# Nanobody mutations at the interface with a CASTOR ACT domain-containing protein

The target was a CASTOR ACT domain-containing protein from Campylobacterales, possibly a single domain of it. Its site combined hydrophobic strand residues with polar and charged groups from strands, helices and loops.

Target sequence: MNLKLCNETFIIKRVDKNLKINLNNNIFCIVNEFDCLSLIEFASEHNTDKLKFRAFYIDNIFDFSQSGVLFEVLKPLKENNISVLVISAFSRDYIFVNELDYENAKNILKV

Starting nanobody: QVQLVESGGGLVQAGGSLRLSCTASGYTGTFLQMAWYRQAPGKERELVAAITAGGNTKYADSVKGRFTISRDNTKNTVSLQMDSLKPEDTAVYYCNAIPWRPGSVTLEDFWGQGTQVTVSS

Modelled complex:
Amino acid sequence: MNLKLCNETFIIKRVDKNLKINLNNNIFCIVNEFDCLSLIEFASEHNTDKLKFRAFYIDNIFDFSQSGVLFEVLKPLKENNISVLVISAFSRDYIFVNELDYENAKNILKV
Amino acid sequence: QVQLVESGGGLVQAGGSLRLSCTASGYTGTFLQMAWYRQAPGKERELVAAITAGGNTKYADSVKGRFTISRDNTKNTVSLQMDSLKPEDTAVYYCNAIPWRPGSVTLEDFWGQGTQVTVSS
């Protein structure tokens, strides 16, 4: 398993379902939920949100049957009370943590 | 719903100590982060200290070495031990908690009503 680090810092926000959003370089992910849009964006100096996230990722290119790999990452984080958000995309699984937990998470995962 | 109840504020002389406490009710999970903010008259609200469920902390530069944040995840309580208090620490202190549930994303946080801390010369 090859666990890698994102250099970027992210914010996560909920926006109105009717808001028109143009996909651009600042948007990492949009989830169209039943009652809202959930956005993951790259953080910038204009973001005044209190909560920022850092991320790890696992390359999953063309192997959707590897069910145990993500668990091997998530189990030690859960055991150490590190809250996570996971986005499983076509190429990678992304694991987001509170930026305050990032260094502890790196130590736990030995990365 | 979620209610944050603060206690421990008051009047204290410079160099003294206070311990603030905040207990959250109405939430069955573990909060992603709990924190203390403060707001002095005529100033913007500022972060004083934050602590994650895993125990990782952040402090404002102005309070490092004097204040200690801690939490009890089983009681959903966050505390702020404030030592070596200065008149500049005079403010209303607010408890903040950010919920987290597996499989959900939320950025809505909860706030207490605030407790006054006054540090006299």

All structures and binding outcomes described here were computed predictions, and none was measured experimentally. Residues are numbered sequentially along each chain, without an antibody numbering scheme. Each mutant was made from the running best, initially the starting nanobody, and compared with it.

## The CDR contacts of the starting interface

The first mutation was T52V in CDR2, where threonine lay against target N98, L100 and D101 and hydrogen-bonded to D101. The result was a large predicted loss of affinity, and the mutant could not be placed reliably on the target. Valine has nearly the same shape but no hydroxyl, suggesting that the hydrogen bond mattered.

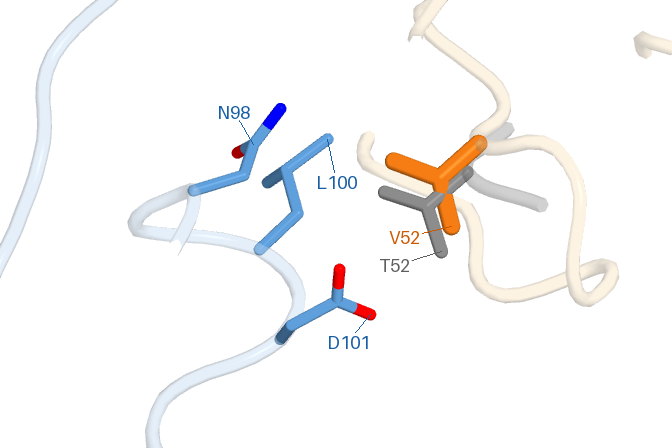
T52V is shown with the old side chain in gray, the new one in orange, and target N98, L100 and D101 in blue. These views use one predicted model apiece and draw its polar contacts as dashes; the text goes by what most predictions agree on, which may be fewer bonds.

L107I altered a CDR3 leucine that rested on target I12. Predicted affinity was essentially unchanged, and leucine was kept. Isoleucine reached target F53 as well as I12, so this hydrophobic patch seemed to accept either isomer.

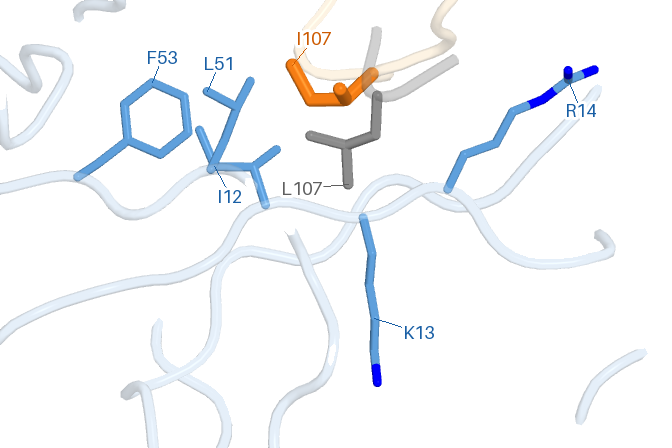
L107I is shown with target I12, K13, R14, L51 and F53.

I98L made the opposite exchange at a CDR3 residue touching target L51. It was expected to reduce affinity. No dependable complex emerged to explain why, although isoleucine's β-branch may have supported the extended backbone at the base of the loop.

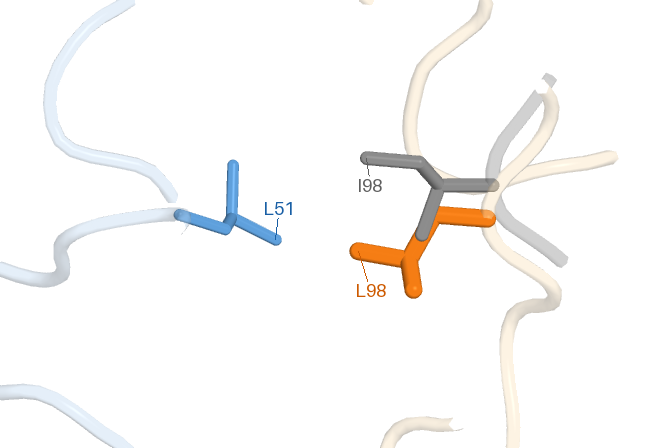
I98L is shown beside target L51.

In CDR1, Q33M replaced a glutamine that hydrogen-bonded to target N98. A large predicted loss followed, with the binding geometry left uncertain. Methionine offers similar length without the amide, so the position probably depended on polar pairing.

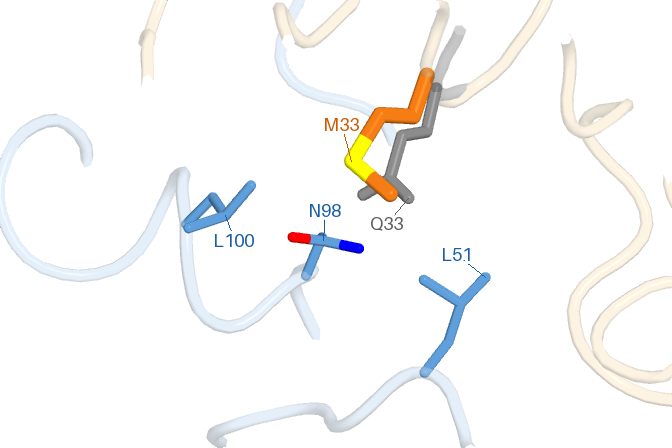
Q33M is shown with target L51, N98 and L100.

## CDR3 and neighbouring CDR1 along the target strands

P99R changed a CDR3 proline that had no persistent contact with the target. It produced a large predicted gain and became the running best. Arginine made no persistent contact either, but its neighbours changed partners: binder W100 gained target I12, and binder R101 formed a salt bridge with target D35 while approaching the like-charged target R14. Binder E108 lost its salt bridge to R14. The benefit was probably indirect, perhaps because removing proline's backbone constraint let the loop settle differently.

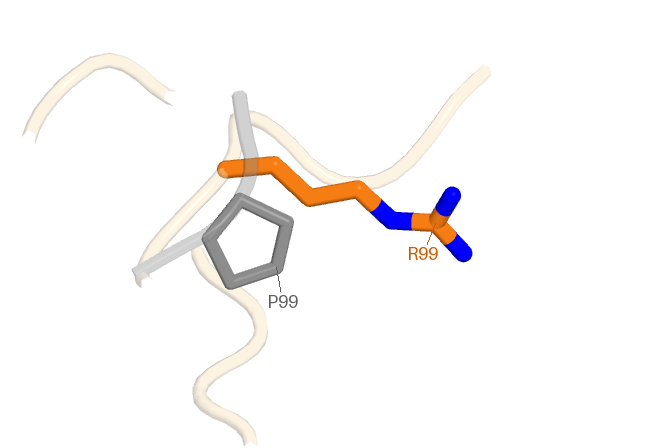
P99R is shown with no target residue near enough to be drawn.

On this background, R101N replaced the arginine that paired with target D35 and sat near target R14. The mutation was expected to reduce affinity. Asparagine only grazed R14, and binder L107 lost a backbone hydrogen bond to that residue. Losing the salt bridge apparently outweighed both the relief of charge repulsion and new contacts from binder T106 to target S38 and binder L107 to target L51.

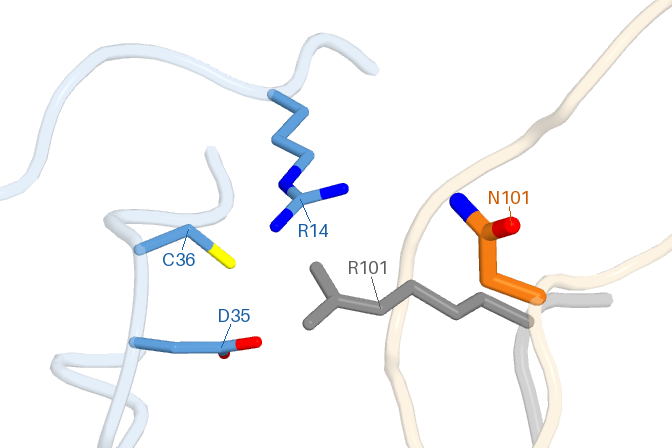
R101N is shown with target R14, D35 and C36.

L32I altered a CDR1 leucine that touched target F53 in the running best. Predicted affinity stayed about level, and the mutation was not carried forward. Isoleucine instead met target L51 and S83. Binder W100 gained a hydrogen bond to the backbone of target V84 while binder L107 lost its bond to target R14, changes that may have offset each other.

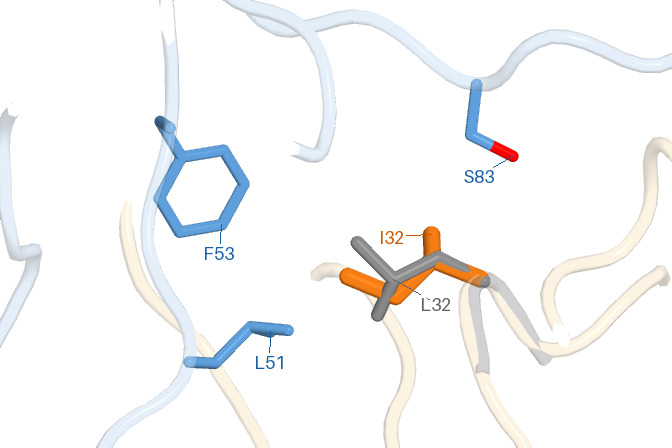
L32I is shown with target L51, F53 and S83.

L107I was then tested with P99R present, where the leucine contacted target F53 and bonded through its backbone to target R14. Again there was no appreciable predicted change, and leucine stayed. Isoleucine only brushed target I12, L51 and F53, and binder L32 left F53. The restored salt bridge between binder E108 and target R14 possibly compensated for the looser packing.

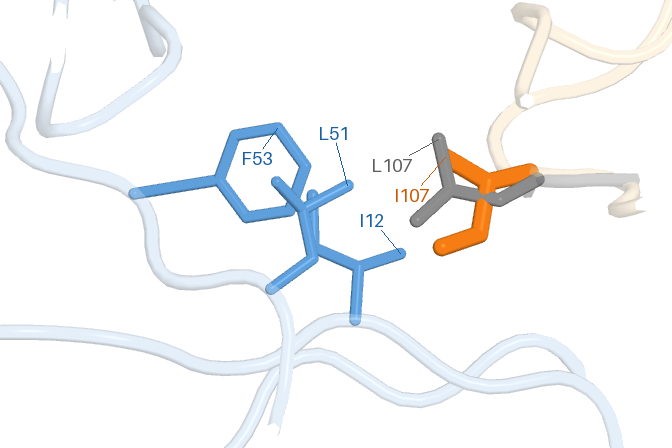
L107I is shown with target I12, L51 and F53.

R101S put a small polar residue in place of the arginine near target D35 and R14. This gave a predicted loss. Serine held no lasting contact, and the backbone bond from binder L107 to target R14 disappeared, although binder L32 gained target L51. A short, neutral side chain presumably could not replace the charge pairing with D35.

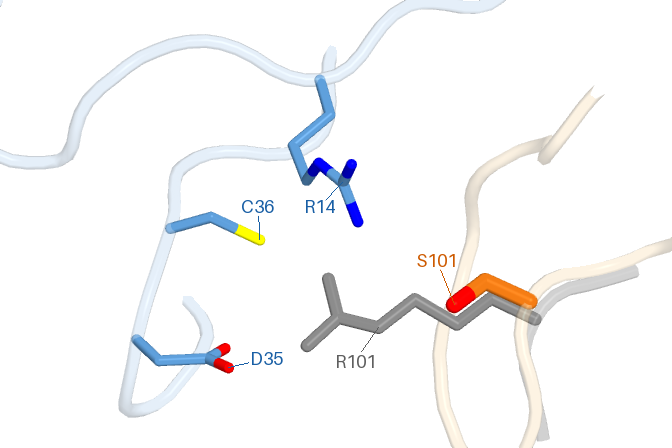
R101S is shown with target R14, D35 and C36.

R101P exchanged the same partner of target D35 for proline. It too was expected to reduce affinity. Proline did not engage the target consistently, and binder L107 again lost its backbone bond, while binder L32 and W100 gained target S83 and binder V105 gained target S38. All three replacements of R101 removed the salt bridge, making it a likely common cause.

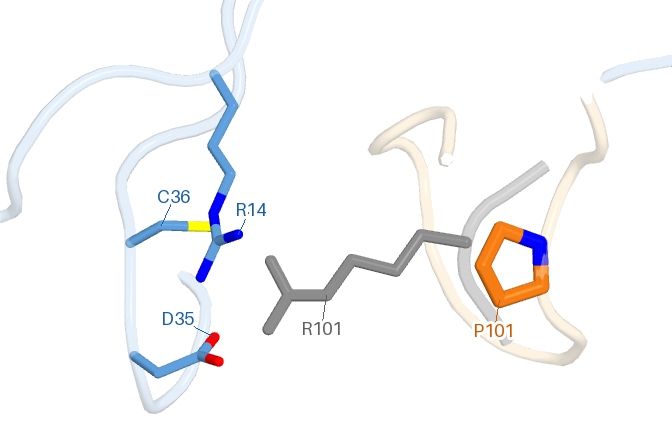
R101P is shown with target R14, D35 and C36.

Further along CDR3, S104I replaced a serine that hydrogen-bonded to target E33. The outcome was a predicted loss. Isoleucine made only glancing contact with E33, and binder L107 lost its bond to target R14. New hydrogen bonds from binder W100 to the target V84 backbone and from the binder V105 backbone to target S38 did not make up the difference. A small hydroxyl probably suited the nearby carboxylate better than a bulky hydrocarbon.

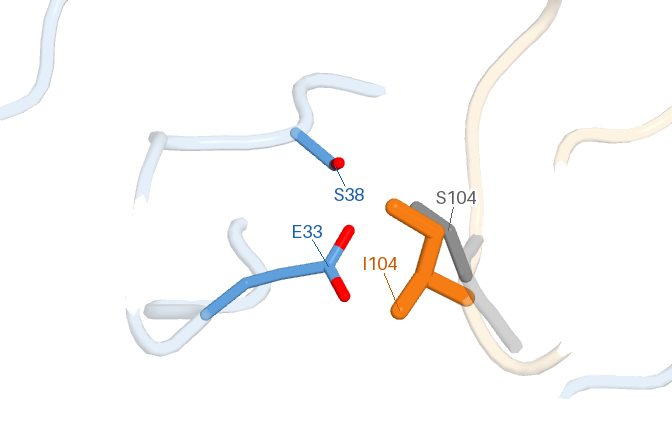
S104I is shown with target E33 and S38.

W100F reduced the size of the CDR3 aromatic residue lying on target I12, F53, V84 and L85. It was expected to enhance affinity and joined P99R in the running best. Phenylalanine kept F53, V84 and L85 and traded I12 for target S83, while binder R101 added a salt bridge to target E33. The smaller ring may have fitted this hydrophobic surface in a way that brought the adjacent arginine closer to the acidic loop.

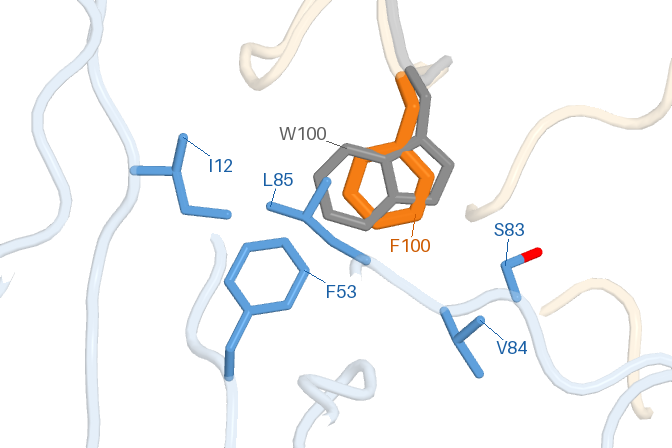
W100F is shown with target I12, F53, S83, V84 and L85.

T106R introduced a positive charge at a CDR3 threonine that leaned on target R14. Predicted affinity fell. The new arginine contacted target R14 and C36 and formed a salt bridge with target D35, but placed its charge close to that of R14. Binder R101 moved away from R14 and lost its bridge to target E33. Repulsion and competition between the arginines likely outweighed the added ion pair.

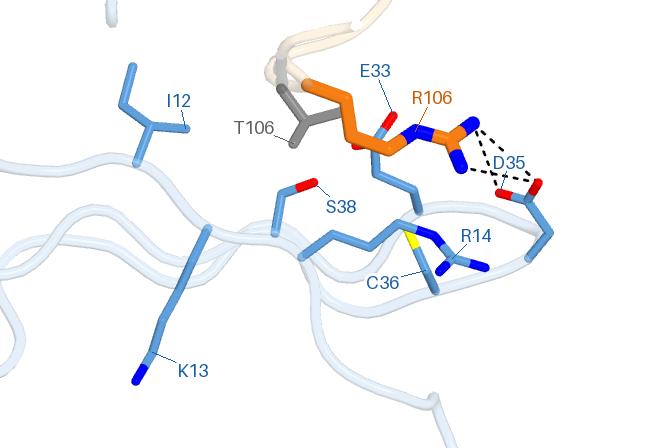
T106R is shown with nearby target residues, including R14, E33, D35 and C36.

## CDR1 and CDR2 around target L51 and N98

L32Y placed an aromatic ring in CDR1, where leucine now sat against target L51, F53 and N98. It was expected to reduce affinity greatly. Tyrosine retained those partners, reached target S83 and hydrogen-bonded to the N98 backbone, and binder T106 gained a bond to target S38. However, binder F100 lost target S83 and V84, and binder L107 lost target I12. The larger side chain appeared to gain its contacts at the expense of CDR3 packing.

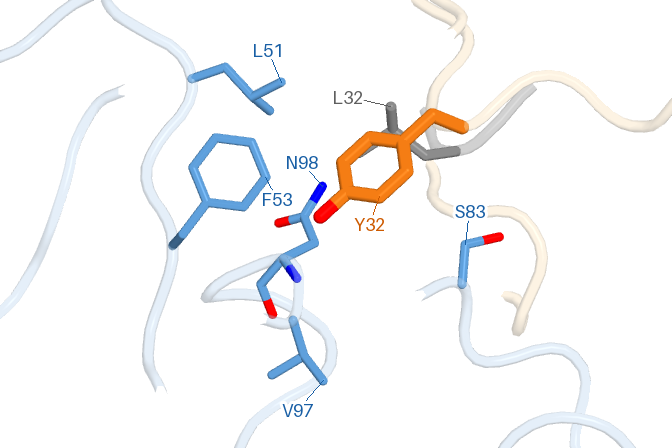
L32Y is shown with target L51, F53, S83, V97 and N98.

L32F put a ring without the hydroxyl at the same leucine, among target L51, F53 and N98. This was also a predicted loss, though a smaller one. Phenylalanine likewise added target S83, and the same CDR3 contacts were lost, with binder F100 shifting to target I12 and binder L107 to target L51. The shared pattern pointed to ring bulk, which tyrosine's hydroxyl may have aggravated.

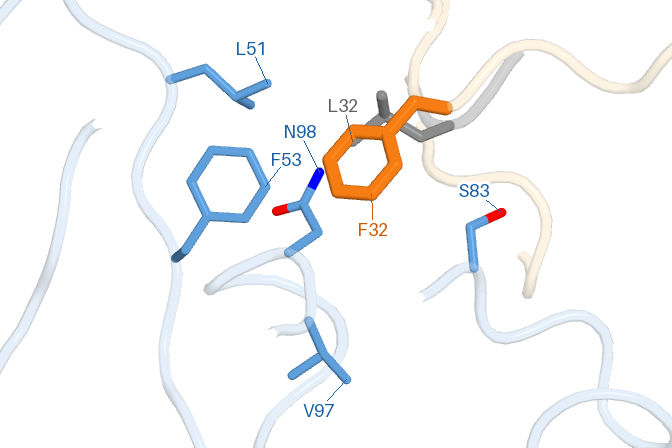
L32F is shown with target L51, F53, S83, V97 and N98.

L32R gave this neighbour of target L51, F53 and N98 a long, charged side chain. The predicted loss was large, and no trustworthy bound arrangement was obtained. Arginine probably combined excess size with the cost of placing a charge in largely hydrophobic surroundings.

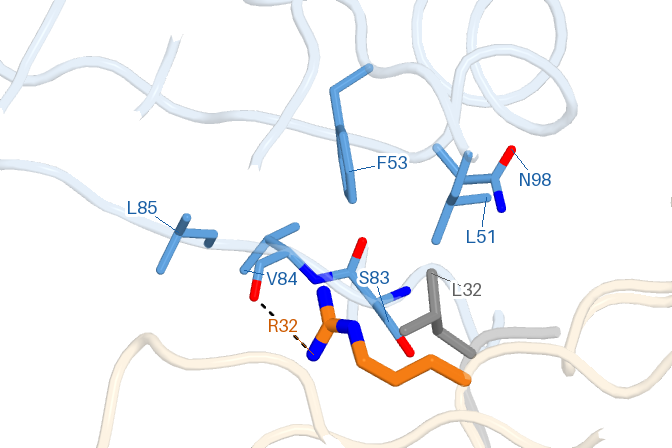
L32R is shown with target L51, F53, S83, V84, L85 and N98.

In CDR2, T52R replaced the threonine that contacted target N98 and L100 and hydrogen-bonded to target D101. It was expected to reduce affinity sharply. Arginine lay against target L51 and L100 and formed no salt bridge with D101. Hydrogen bonds from binder Q33, G54 and N56 to target N98, N81 and D101, respectively, were also lost. Together with T52V, this suggested that the position needed both compactness and a hydroxyl.

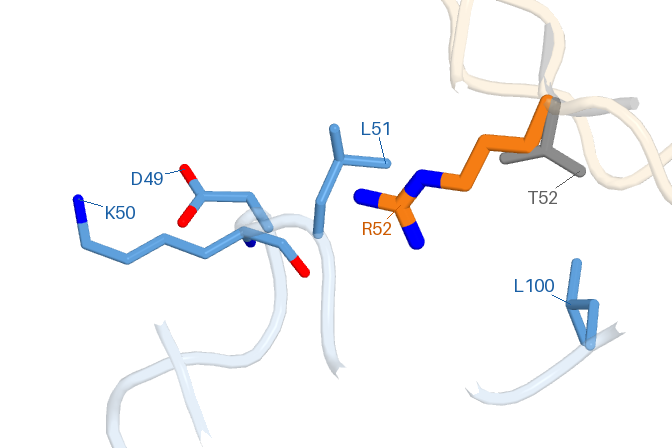
T52R is shown with the old binder laid onto the new pose, beside target D49, K50, L51 and L100.

## The complete interface

The best design overall was P99R + W100F, which had a confidently modelled interface and a large predicted gain in affinity over the starting nanobody.

Final sequence: QVQLVESGGGLVQAGGSLRLSCTASGYTGTFLQMAWYRQAPGKERELVAAITAGGNTKYADSVKGRFTISRDNTKNTVSLQMDSLKPEDTAVYYCNAIRFRPGSVTLEDFWGQGTQVTVSS

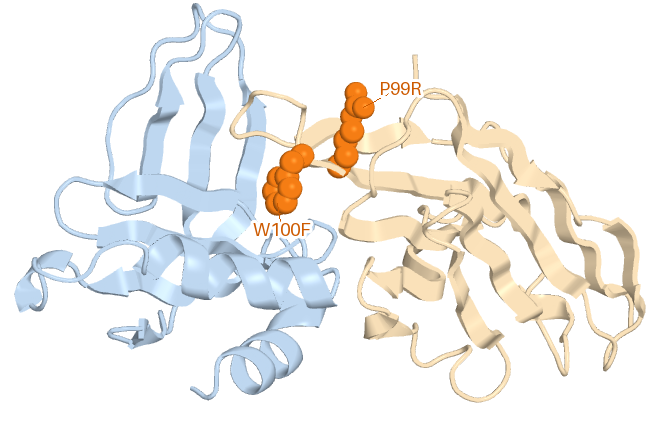
The whole final complex is shown with the target in pale blue, the binder in pale orange and the side chains changed by P99R + W100F as orange spheres.

The predictions favored a binder that met target N81, N98 and D101 with closely fitted hydrogen bonds. These came from the binder's amides at Q33 and N56, its backbone at G54 and its small hydroxyl-bearing T52. Nonpolar replacements of similar size at 33 or 52 were strongly disfavored, as was a long arginine at 52.

Against the hydrophobic surface around target I12, L51, F53, V84 and L85, they favored moderately sized nonpolar residues on the binder: phenylalanine over tryptophan at 100, isoleucine over leucine at 98, and either leucine or isoleucine at 32 and 107. Binder V105, never mutated, covered target V31, L85 and I87. Aromatic rings and arginine were disfavored at 32, even when a ring added contacts of its own.

At the acidic loop bearing target E33 and D35, the predictions favored arginine at binder 101 and serine at 104, but not another positive charge at 106 beside target R14. They also strongly favored arginine over proline at binder 99, a position that appeared to act through the shape of CDR3 without steadily touching the target.